The target is the bacterial toxin RelE.

Target sequence: MQIIARRTLKQFWAKHPQAEAPLRSWYAVVAKSSWKGSADIKARYGTADFVSDNRVIFDIGGNKYRLVVHVSYTYQRVLVKFIGTHADYDDIDPRTV

Starting nanobody, numbered sequentially rather than by an antibody scheme: QLQLVESGGGLVQAGGSLRLSCTASGRTGNMGWFRQGPGKEREFVALILADTGLAYYADSVKGRFTISRDNAKNTLYLQMNSLKSEDTAVYYCAARDDRGSFSRRKFYWGKGTRVTVSS

Backbone model:
């Protein structure tokens, strides 16, 4: 999968150093993955939540961080929509961010 | 007790621009803008994170709206460009008071500022 944008993740962990290792691990796994559907994601990320418009919500670093992405299975692309703490996630709408 | 005062609303032609301001009475956590159009529920518009400065937008406003914050003035801004009739709403400033309590405090809300976009 092509991931857009790694810069957003780097900006986040610059201020949240404990997020760097789990986000780098997530990035490495996803970059090597070729997801055909939500089942492939759920098999690797059992706690992932799926919402409308091909959006996926990942739990990062245990329950500390939320990562919201849009997944294009056709283009094999993952677009980062939001990265924040669990508390920050309560301040956005994951369906529209 | 945190107080939020919005300003900058008004009547504007479609395609025009407005800049909203929100002044907070003290230190805040995350700040954002929400809006409520006629006969609609209040909806998320934009958020800026206090610790990272990262900004997030609803899809409906991406590329047209820019959220920013001046920490020295405790002031939040929303630059609204390429306005559409669908942007007609009361715009609310919202803030968290993230001052180290065990439980997160509710959003504090301003009274709102009305934006009307004429076609």
């Amino acid at each position: 999968m092509q991931i857009i944008a790694r810069r957003t993740l780097k900006q986040f962990w610059a201020k949240h150093p404990q997020a760097e290792a789990p986000l780098r691990s997530w990035y490495a796994v996803v970059a090597k993955s070729s997801w055909k559907g939500s089942a492939d994601i759920k098999a690797r990320y059992g706690t992932a939540d799926f919402v409308s418009d091909n959006r996926v919500i990942f739990d990062i670093g245990g329950n500390k961080y939320r990562l919201v992405v849009h997944v294009s299975y056709t283009y094999q692309r993952v677009l980062v929509k939001f990265i924040g703490t669990h508390a920050d996630y309560d301040d956005i709408d994951p369906r529209t961010v | 007790q945190l107080q939020l005062v919005e300003s900058g609303g008004g009547l504007v032609q479609a395609g025009g621009s407005l800049r909203l301001s929100c002044t907070a009475s003290g230190r805040t956590g995350n700040m954002g803008w929400f809006r409520q159009g006629p006969g609609k529920e209040r909806e998320f518009v934009a958020l800026i994170l206090a610790d990272t400065g990262l900004a997030y937008y609803a899809d409906s406003v991406k590329g047209r709206f820019t959220i920013s914050r001046d920490n020295a003035k405790n002031t939040l801004y929303l630059q609204m460009n390429s306005l559409k009739s669908e942007d007609t709403a009361v715009y609310y400033c919202a803030a968290r008071d993230d001052r180290g309590s065990f439980s997160r405090r509710k959003f504090y809300w301003g009274k709102g500022t009305r934006v009307t976009v004429s076609s």

All structures and binding effects described here are predicted by computation, not measured in a laboratory.

## Step 1: Position 52

The starting nanobody serves as the current lead, and aspartate in place of its Thr52 is predicted to impair binding severely. Threonine rests against Phe12 and Lys15 on a RelE helix. With aspartate, the binder cannot be placed reliably on the target. Although the nearby lysine offers an opposite charge, stripping water from a carboxylate beside an aromatic ring probably costs too much. The substitution is dropped.

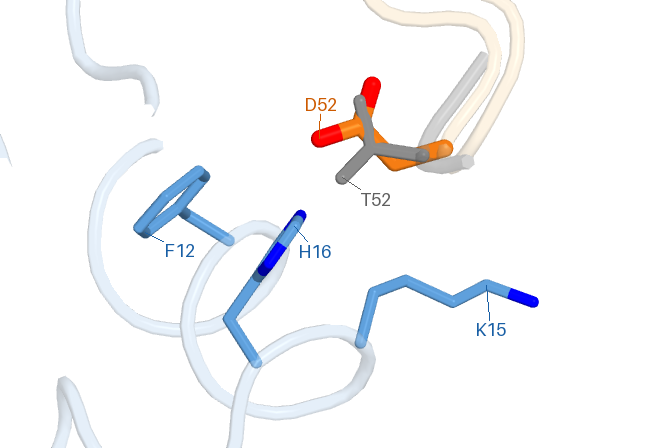
Aspartate (orange) in place of the binder's Thr52 (gray), with RelE's Phe12, Lys15 and His16 in blue. Here and below, any dashes link polar atoms that lie close in one sampled model; the text counts only contacts that most of the models share.

## Step 2: Positions 49 and 52

With tyrosine in place of Leu49 and isoleucine in place of Thr52, the modelled interaction gets much weaker. In the current lead, Leu49 lies against RelE's Asp88 while Thr52 meets the helix. The variant has no dependable bound structure. Tyrosine's bulk or the loss of threonine's hydroxyl could be responsible, and neither substitution is kept.

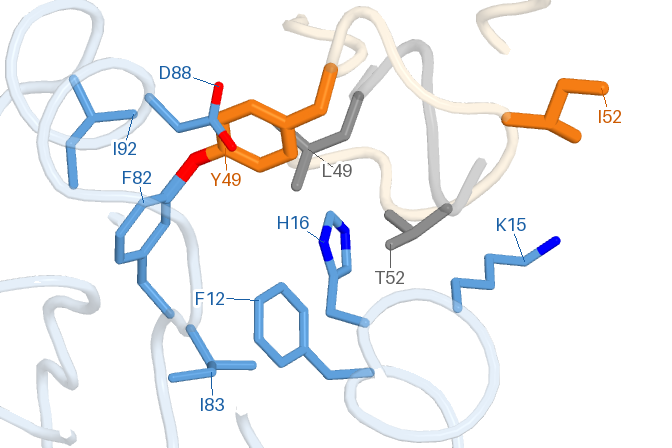
Tyrosine and isoleucine in place of Leu49 and Thr52, with target residues including Phe12, Lys15 and Asp88.

## Step 3: Positions 102 and 107

Tyrosine in place of Phe102, together with glutamine in place of Phe107, is predicted to boost binding greatly. Position 102 has no lasting contact with RelE in either form. At 107, a ring lying against the target's Asp91 gives way to an amide that hydrogen-bonds to it. The binder's Phe44 also gains contact with RelE's Asp93, while its Asn30 loses a hydrogen bond to Asp91.

A polar group plausibly suits this acidic patch better than a hydrophobic ring, but neither substitution can be credited alone. The double variant becomes the current lead.

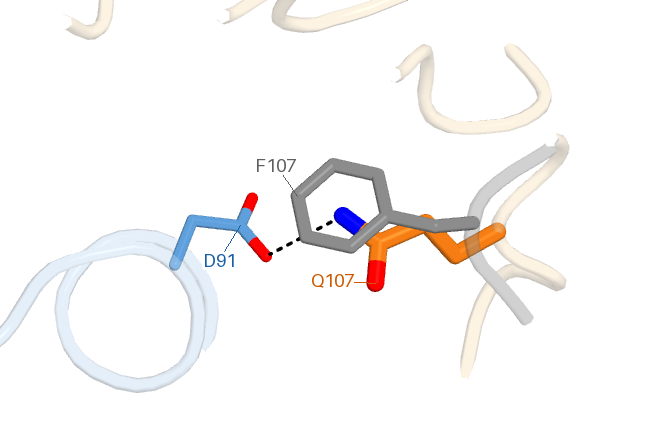
Glutamine in place of Phe107, beside RelE's Asp91.

## Step 4: Positions 49 and 107

Arginine in place of Leu49 and histidine in place of Gln107 make the modelled interaction far weaker. The outgoing residues touch RelE's Asp88 and Asp91, respectively, and no trustworthy arrangement emerges for their replacements. Arginine might seem a natural partner for Asp88, but opposite charges also need suitable geometry. Either substitution could be at fault, and both are discarded.

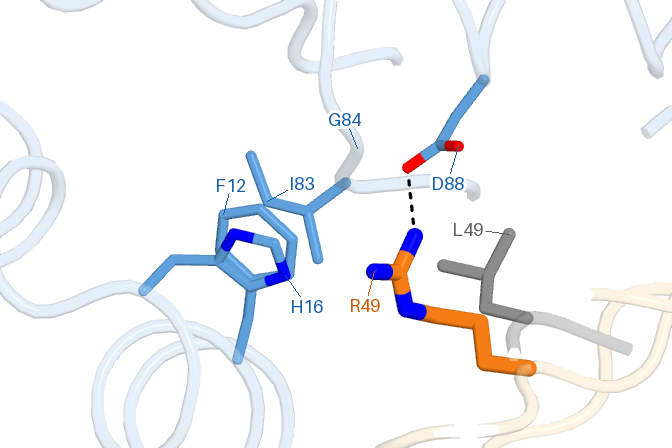
Arginine in place of Leu49, with target residues including Phe12, Ile83 and Asp88.

## Step 5: Position 52

Glycine in place of Thr52 is predicted to diminish binding. Without a side chain, this position loses RelE's Phe12 and only grazes Lys15. The binder's Asp51 is no longer close to the like charge of the target's Asp88, but any relief seems outweighed by lost packing and perhaps a floppier loop. Threonine stays.

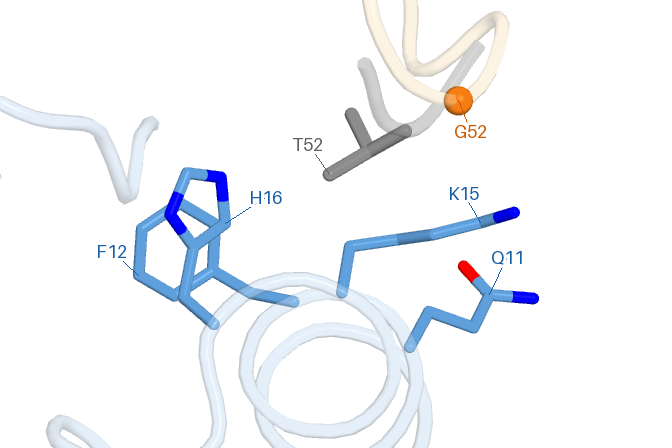
Glycine in place of Thr52, with RelE's Gln11, Phe12, Lys15 and His16.

## Step 6: Position 51

The modelled interaction gets weaker with tryptophan in place of Asp51. Aspartate touches and hydrogen-bonds to RelE's His16, despite sitting near the negative Asp88. Tryptophan lies against both Lys15 and His16 but bonds to the Lys15 backbone instead, and the binder's Gln107 loses its bond to the target's Asp91. The specific bond to His16 may be worth more than a large ring's surface. Asp51 is retained.

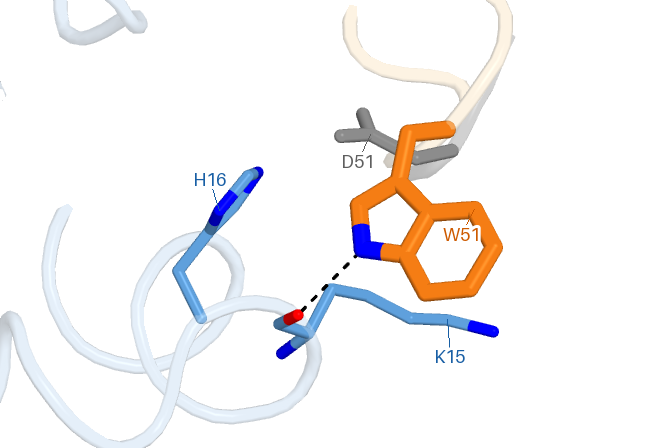
Tryptophan in place of Asp51, next to RelE's Lys15 and His16.

## Step 7: Position 104

Histidine in place of Arg104 leaves predicted binding essentially unchanged. Arginine only brushes RelE's Asp90, and histidine makes no persistent contact. The hydrogen bond from the binder's Gln107 to the target's Asp91 also disappears, which suggests that this bond contributes little by itself. The current lead stands.

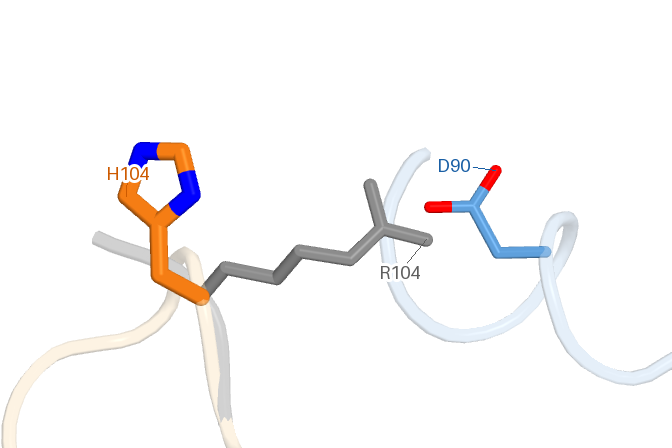
Histidine in place of Arg104, with RelE's Asp90.

## Step 8: Position 49

Methionine in place of Leu49 is predicted to improve binding, and this variant becomes the current lead. Both side chains rest against RelE's Asp88. Elsewhere, the binder's Leu54 loses contact with the target's Phe12, and Gln107 gives up its hydrogen bond to Asp91. These contacts do not explain the gain, although an unbranched, flexible methionine may fit the space more easily.

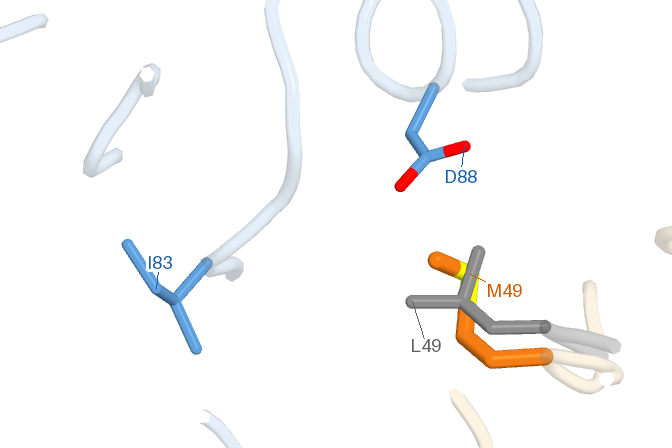
Methionine in place of Leu49, with RelE's Ile83 and Asp88.

## Step 9: Positions 51 and 54

Glutamate in place of Asp51, combined with valine in place of Leu54, is predicted to diminish binding sharply. The longer acid loses the hydrogen bond to RelE's His16 and hardly meets that residue. The shorter valine gives up leucine's contacts with the target's Thr8 and Gln11, and the binder's Thr52 comes away from Phe12. Two conservative substitutions thus appear to loosen the hold on the whole helix, though their shares cannot be separated. Neither is carried forward.

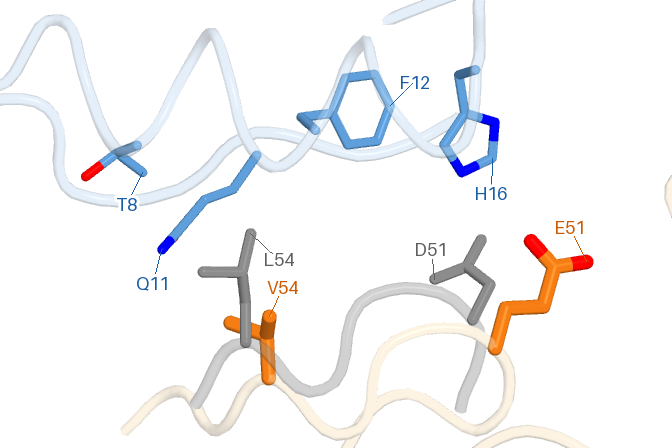
Glutamate and valine in place of Asp51 and Leu54, with RelE's Thr8, Gln11, Phe12 and His16.

## Step 10: Position 56

With histidine in place of Tyr56, the modelled interaction gets far weaker. Tyrosine lies against RelE's Lys81, Phe82 and Val97 and hydrogen-bonds to the backbone of Ile83, in a strand. The histidine variant yields no credible complex to inspect. Its smaller, more polar ring probably covers this surface poorly, and the current lead is unchanged.

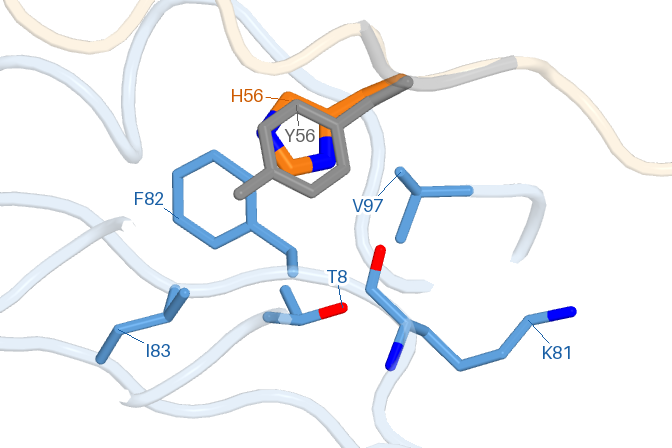
Histidine in place of Tyr56, with RelE's Thr8, Lys81, Phe82, Ile83 and Val97.

## Step 11: Position 107

Predicted binding holds about level with arginine in place of Gln107. Glutamine only skims RelE's Asp91 in the current lead, whereas arginine lies against it, forms a salt bridge with it and hydrogen-bonds to the backbone of Asp90. The cost of desolvating and immobilizing a long charged side chain may cancel these gains. Glutamine is kept.

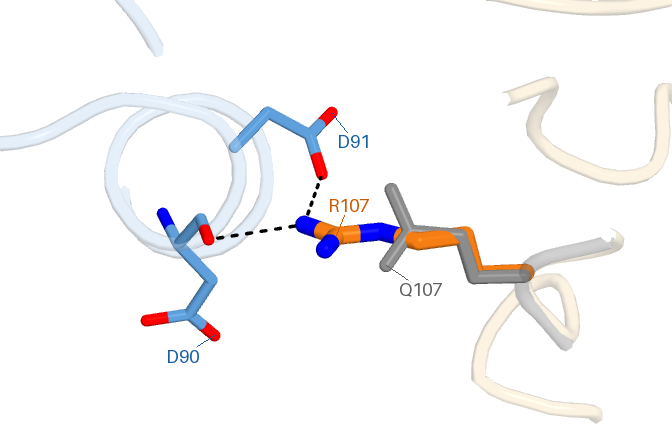
Arginine in place of Gln107, beside RelE's Asp90 and Asp91.

## Step 12: Position 52

Aspartate in place of Thr52, now in a binder carrying Met49, Tyr102 and Gln107, is again predicted to impair binding severely. Threonine's packing against RelE's Phe12 and Lys15 gives way to an uncertain binding geometry. The same result in two backgrounds points to a local mismatch, and the substitution is set aside.

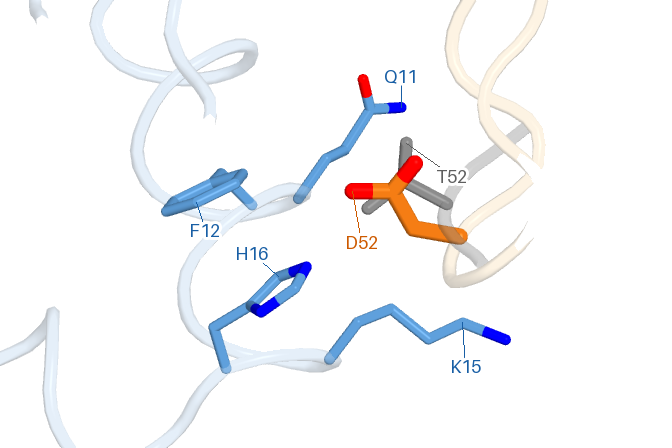
Aspartate in place of Thr52, with RelE's Gln11, Phe12, Lys15 and His16.

## Step 13: Position 96

Histidine in place of Arg96 weakens the modelled interaction. Both residues press against RelE's Asp91, but arginine's salt bridge becomes a hydrogen bond. Histidine is mostly uncharged at neutral pH, so the loss of charge pairing is the likely cause. Arg96 remains.

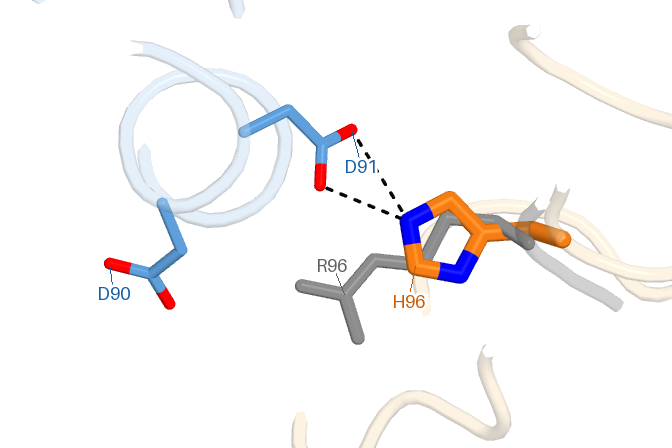
Histidine in place of Arg96, with RelE's Asp90 and Asp91.

## Step 14: Position 56

With tryptophan in place of Tyr56, the modelled interaction gets stronger. Tryptophan keeps the contacts with RelE's Lys81 and Phe82 and adds packing against Thr8 and Ile83, while giving up Val97 and the backbone hydrogen bond. The binder's Leu54 also regains the target's Phe12. The order of histidine, tyrosine and tryptophan suggests that broad aromatic coverage matters more here than that bond. This variant becomes the current lead.

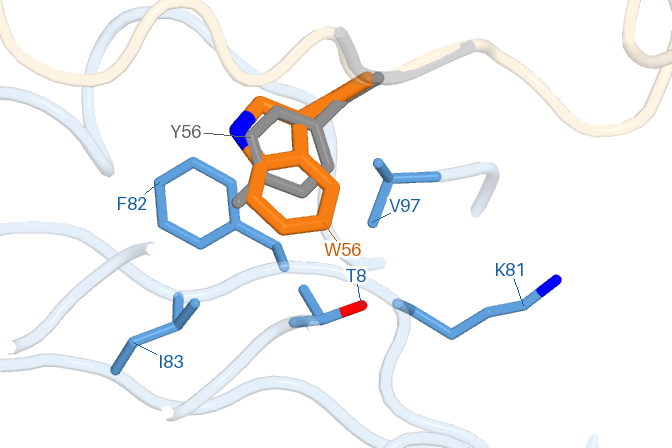
Tryptophan in place of Tyr56, with RelE's Thr8, Lys81, Phe82, Ile83 and Val97.

## Step 15: Position 103

Arginine in place of Ser103 makes no appreciable difference to predicted binding. Serine has only glancing contact with RelE's His86, Ala87 and Asp90, and arginine finds no stable partner. Its charge probably stays out in the solvent, and the substitution is not adopted.

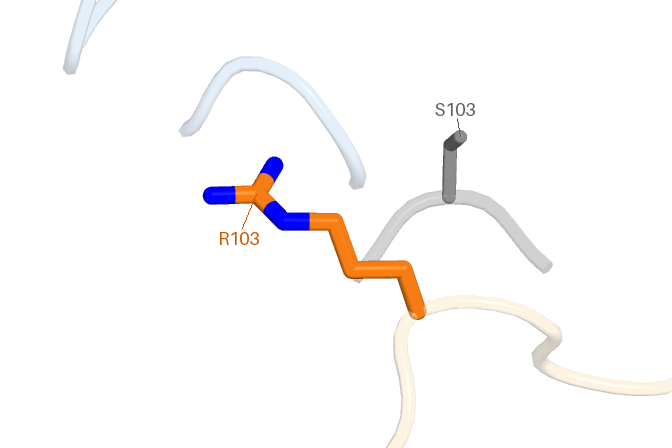
Arginine in place of Ser103, with the earlier binder overlaid on the new pose and no target residue near enough to draw.

## Step 16: Position 103

Glutamate in place of Ser103 also leaves the modelled interaction much as it was. Serine's faint contacts vanish, and nothing lasting replaces them. Tolerance of both charges suggests a position at the rim of the interface. The current lead keeps serine.

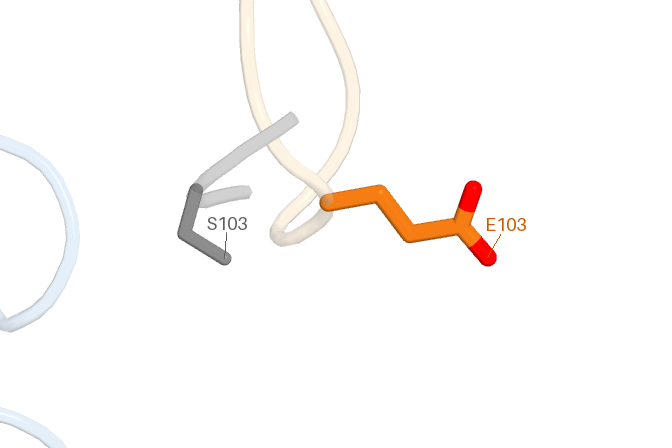
Glutamate in place of Ser103, with the earlier binder superimposed on the new pose and no target residue within drawing range.

## Step 17: Positions 47 and 52

Methionine in place of Leu47 and glutamine in place of Thr52 are together predicted to impair binding. Methionine preserves leucine's contacts with RelE's Asp91 and Ile92. Glutamine still meets the target's Lys15, but the Phe12 contact and a backbone hydrogen bond to Gln11 are lost, as is the bond from the binder's Asp51 to His16.

New contacts from the binder's Asn30 to Asp91 and from its Met49 to Phe82 apparently do not compensate. The losses point toward position 52 without isolating it, and both substitutions are dropped.

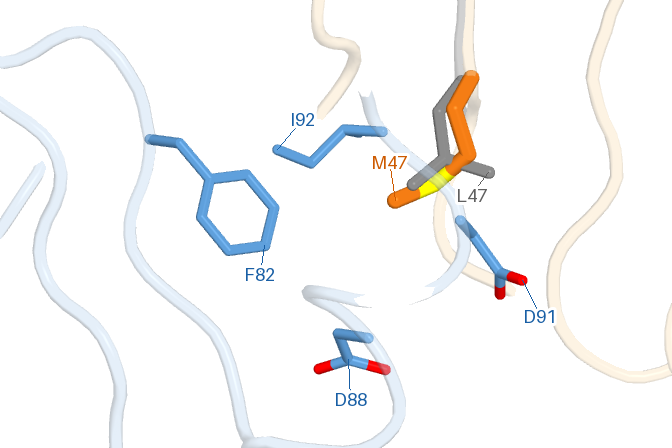
Methionine in place of Leu47, with RelE's Phe82, Asp88, Asp91 and Ile92.

## What RelE wants from a binder

The best design overall comes from step 14 and carries Met49, Trp56, Tyr102 and Gln107. Its interface is modelled with confidence, and its predicted binding is far stronger than that of the starting nanobody.

Final sequence: QLQLVESGGGLVQAGGSLRLSCTASGRTGNMGWFRQGPGKEREFVALIMADTGLAWYADSVKGRFTISRDNAKNTLYLQMNSLKSEDTAVYYCAARDDRGSYSRRKQYWGKGTRVTVSS

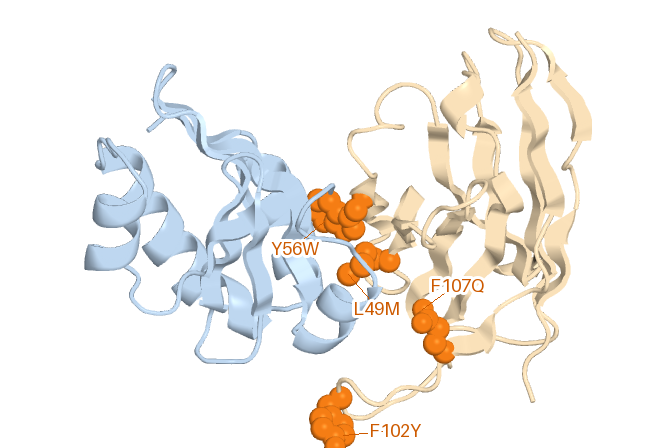
The final complex, with RelE in pale blue, the nanobody in pale orange and side chains that differ from the start as orange spheres.

Along RelE's helix around Phe12, the predictions favor a close fit: a compact, uncharged threonine at binder position 52, leucine at 54, and aspartate at 51 bonding to the adjoining His16. Against the target's strand from Lys81 to Ile83, they favor a large aromatic at 56, with tryptophan the best of those tried. The binder's Asp59 forms modelled salt bridges with RelE's Arg55 and Lys81, though no substitution tests their value.

At the target's acidic stretch from Asp88 to Asp93, the predictions favor a positive arginine at binder position 96 and a flexible methionine at 49, with the binder's Asn30, Phe44 and Leu47 supplying further contacts. Glutamine and arginine serve about equally at 107, and the advantage over phenylalanine is seen only together with Tyr102. Positions 103 and 104 appear tolerant but offer no gain.

The predictions argue against aspartate or glycine at 52, tryptophan at 51, and histidine at 56 or 96. Paired substitutions also cast doubt on tyrosine or arginine at 49, larger residues at 52, and lengthening 51 while shortening 54.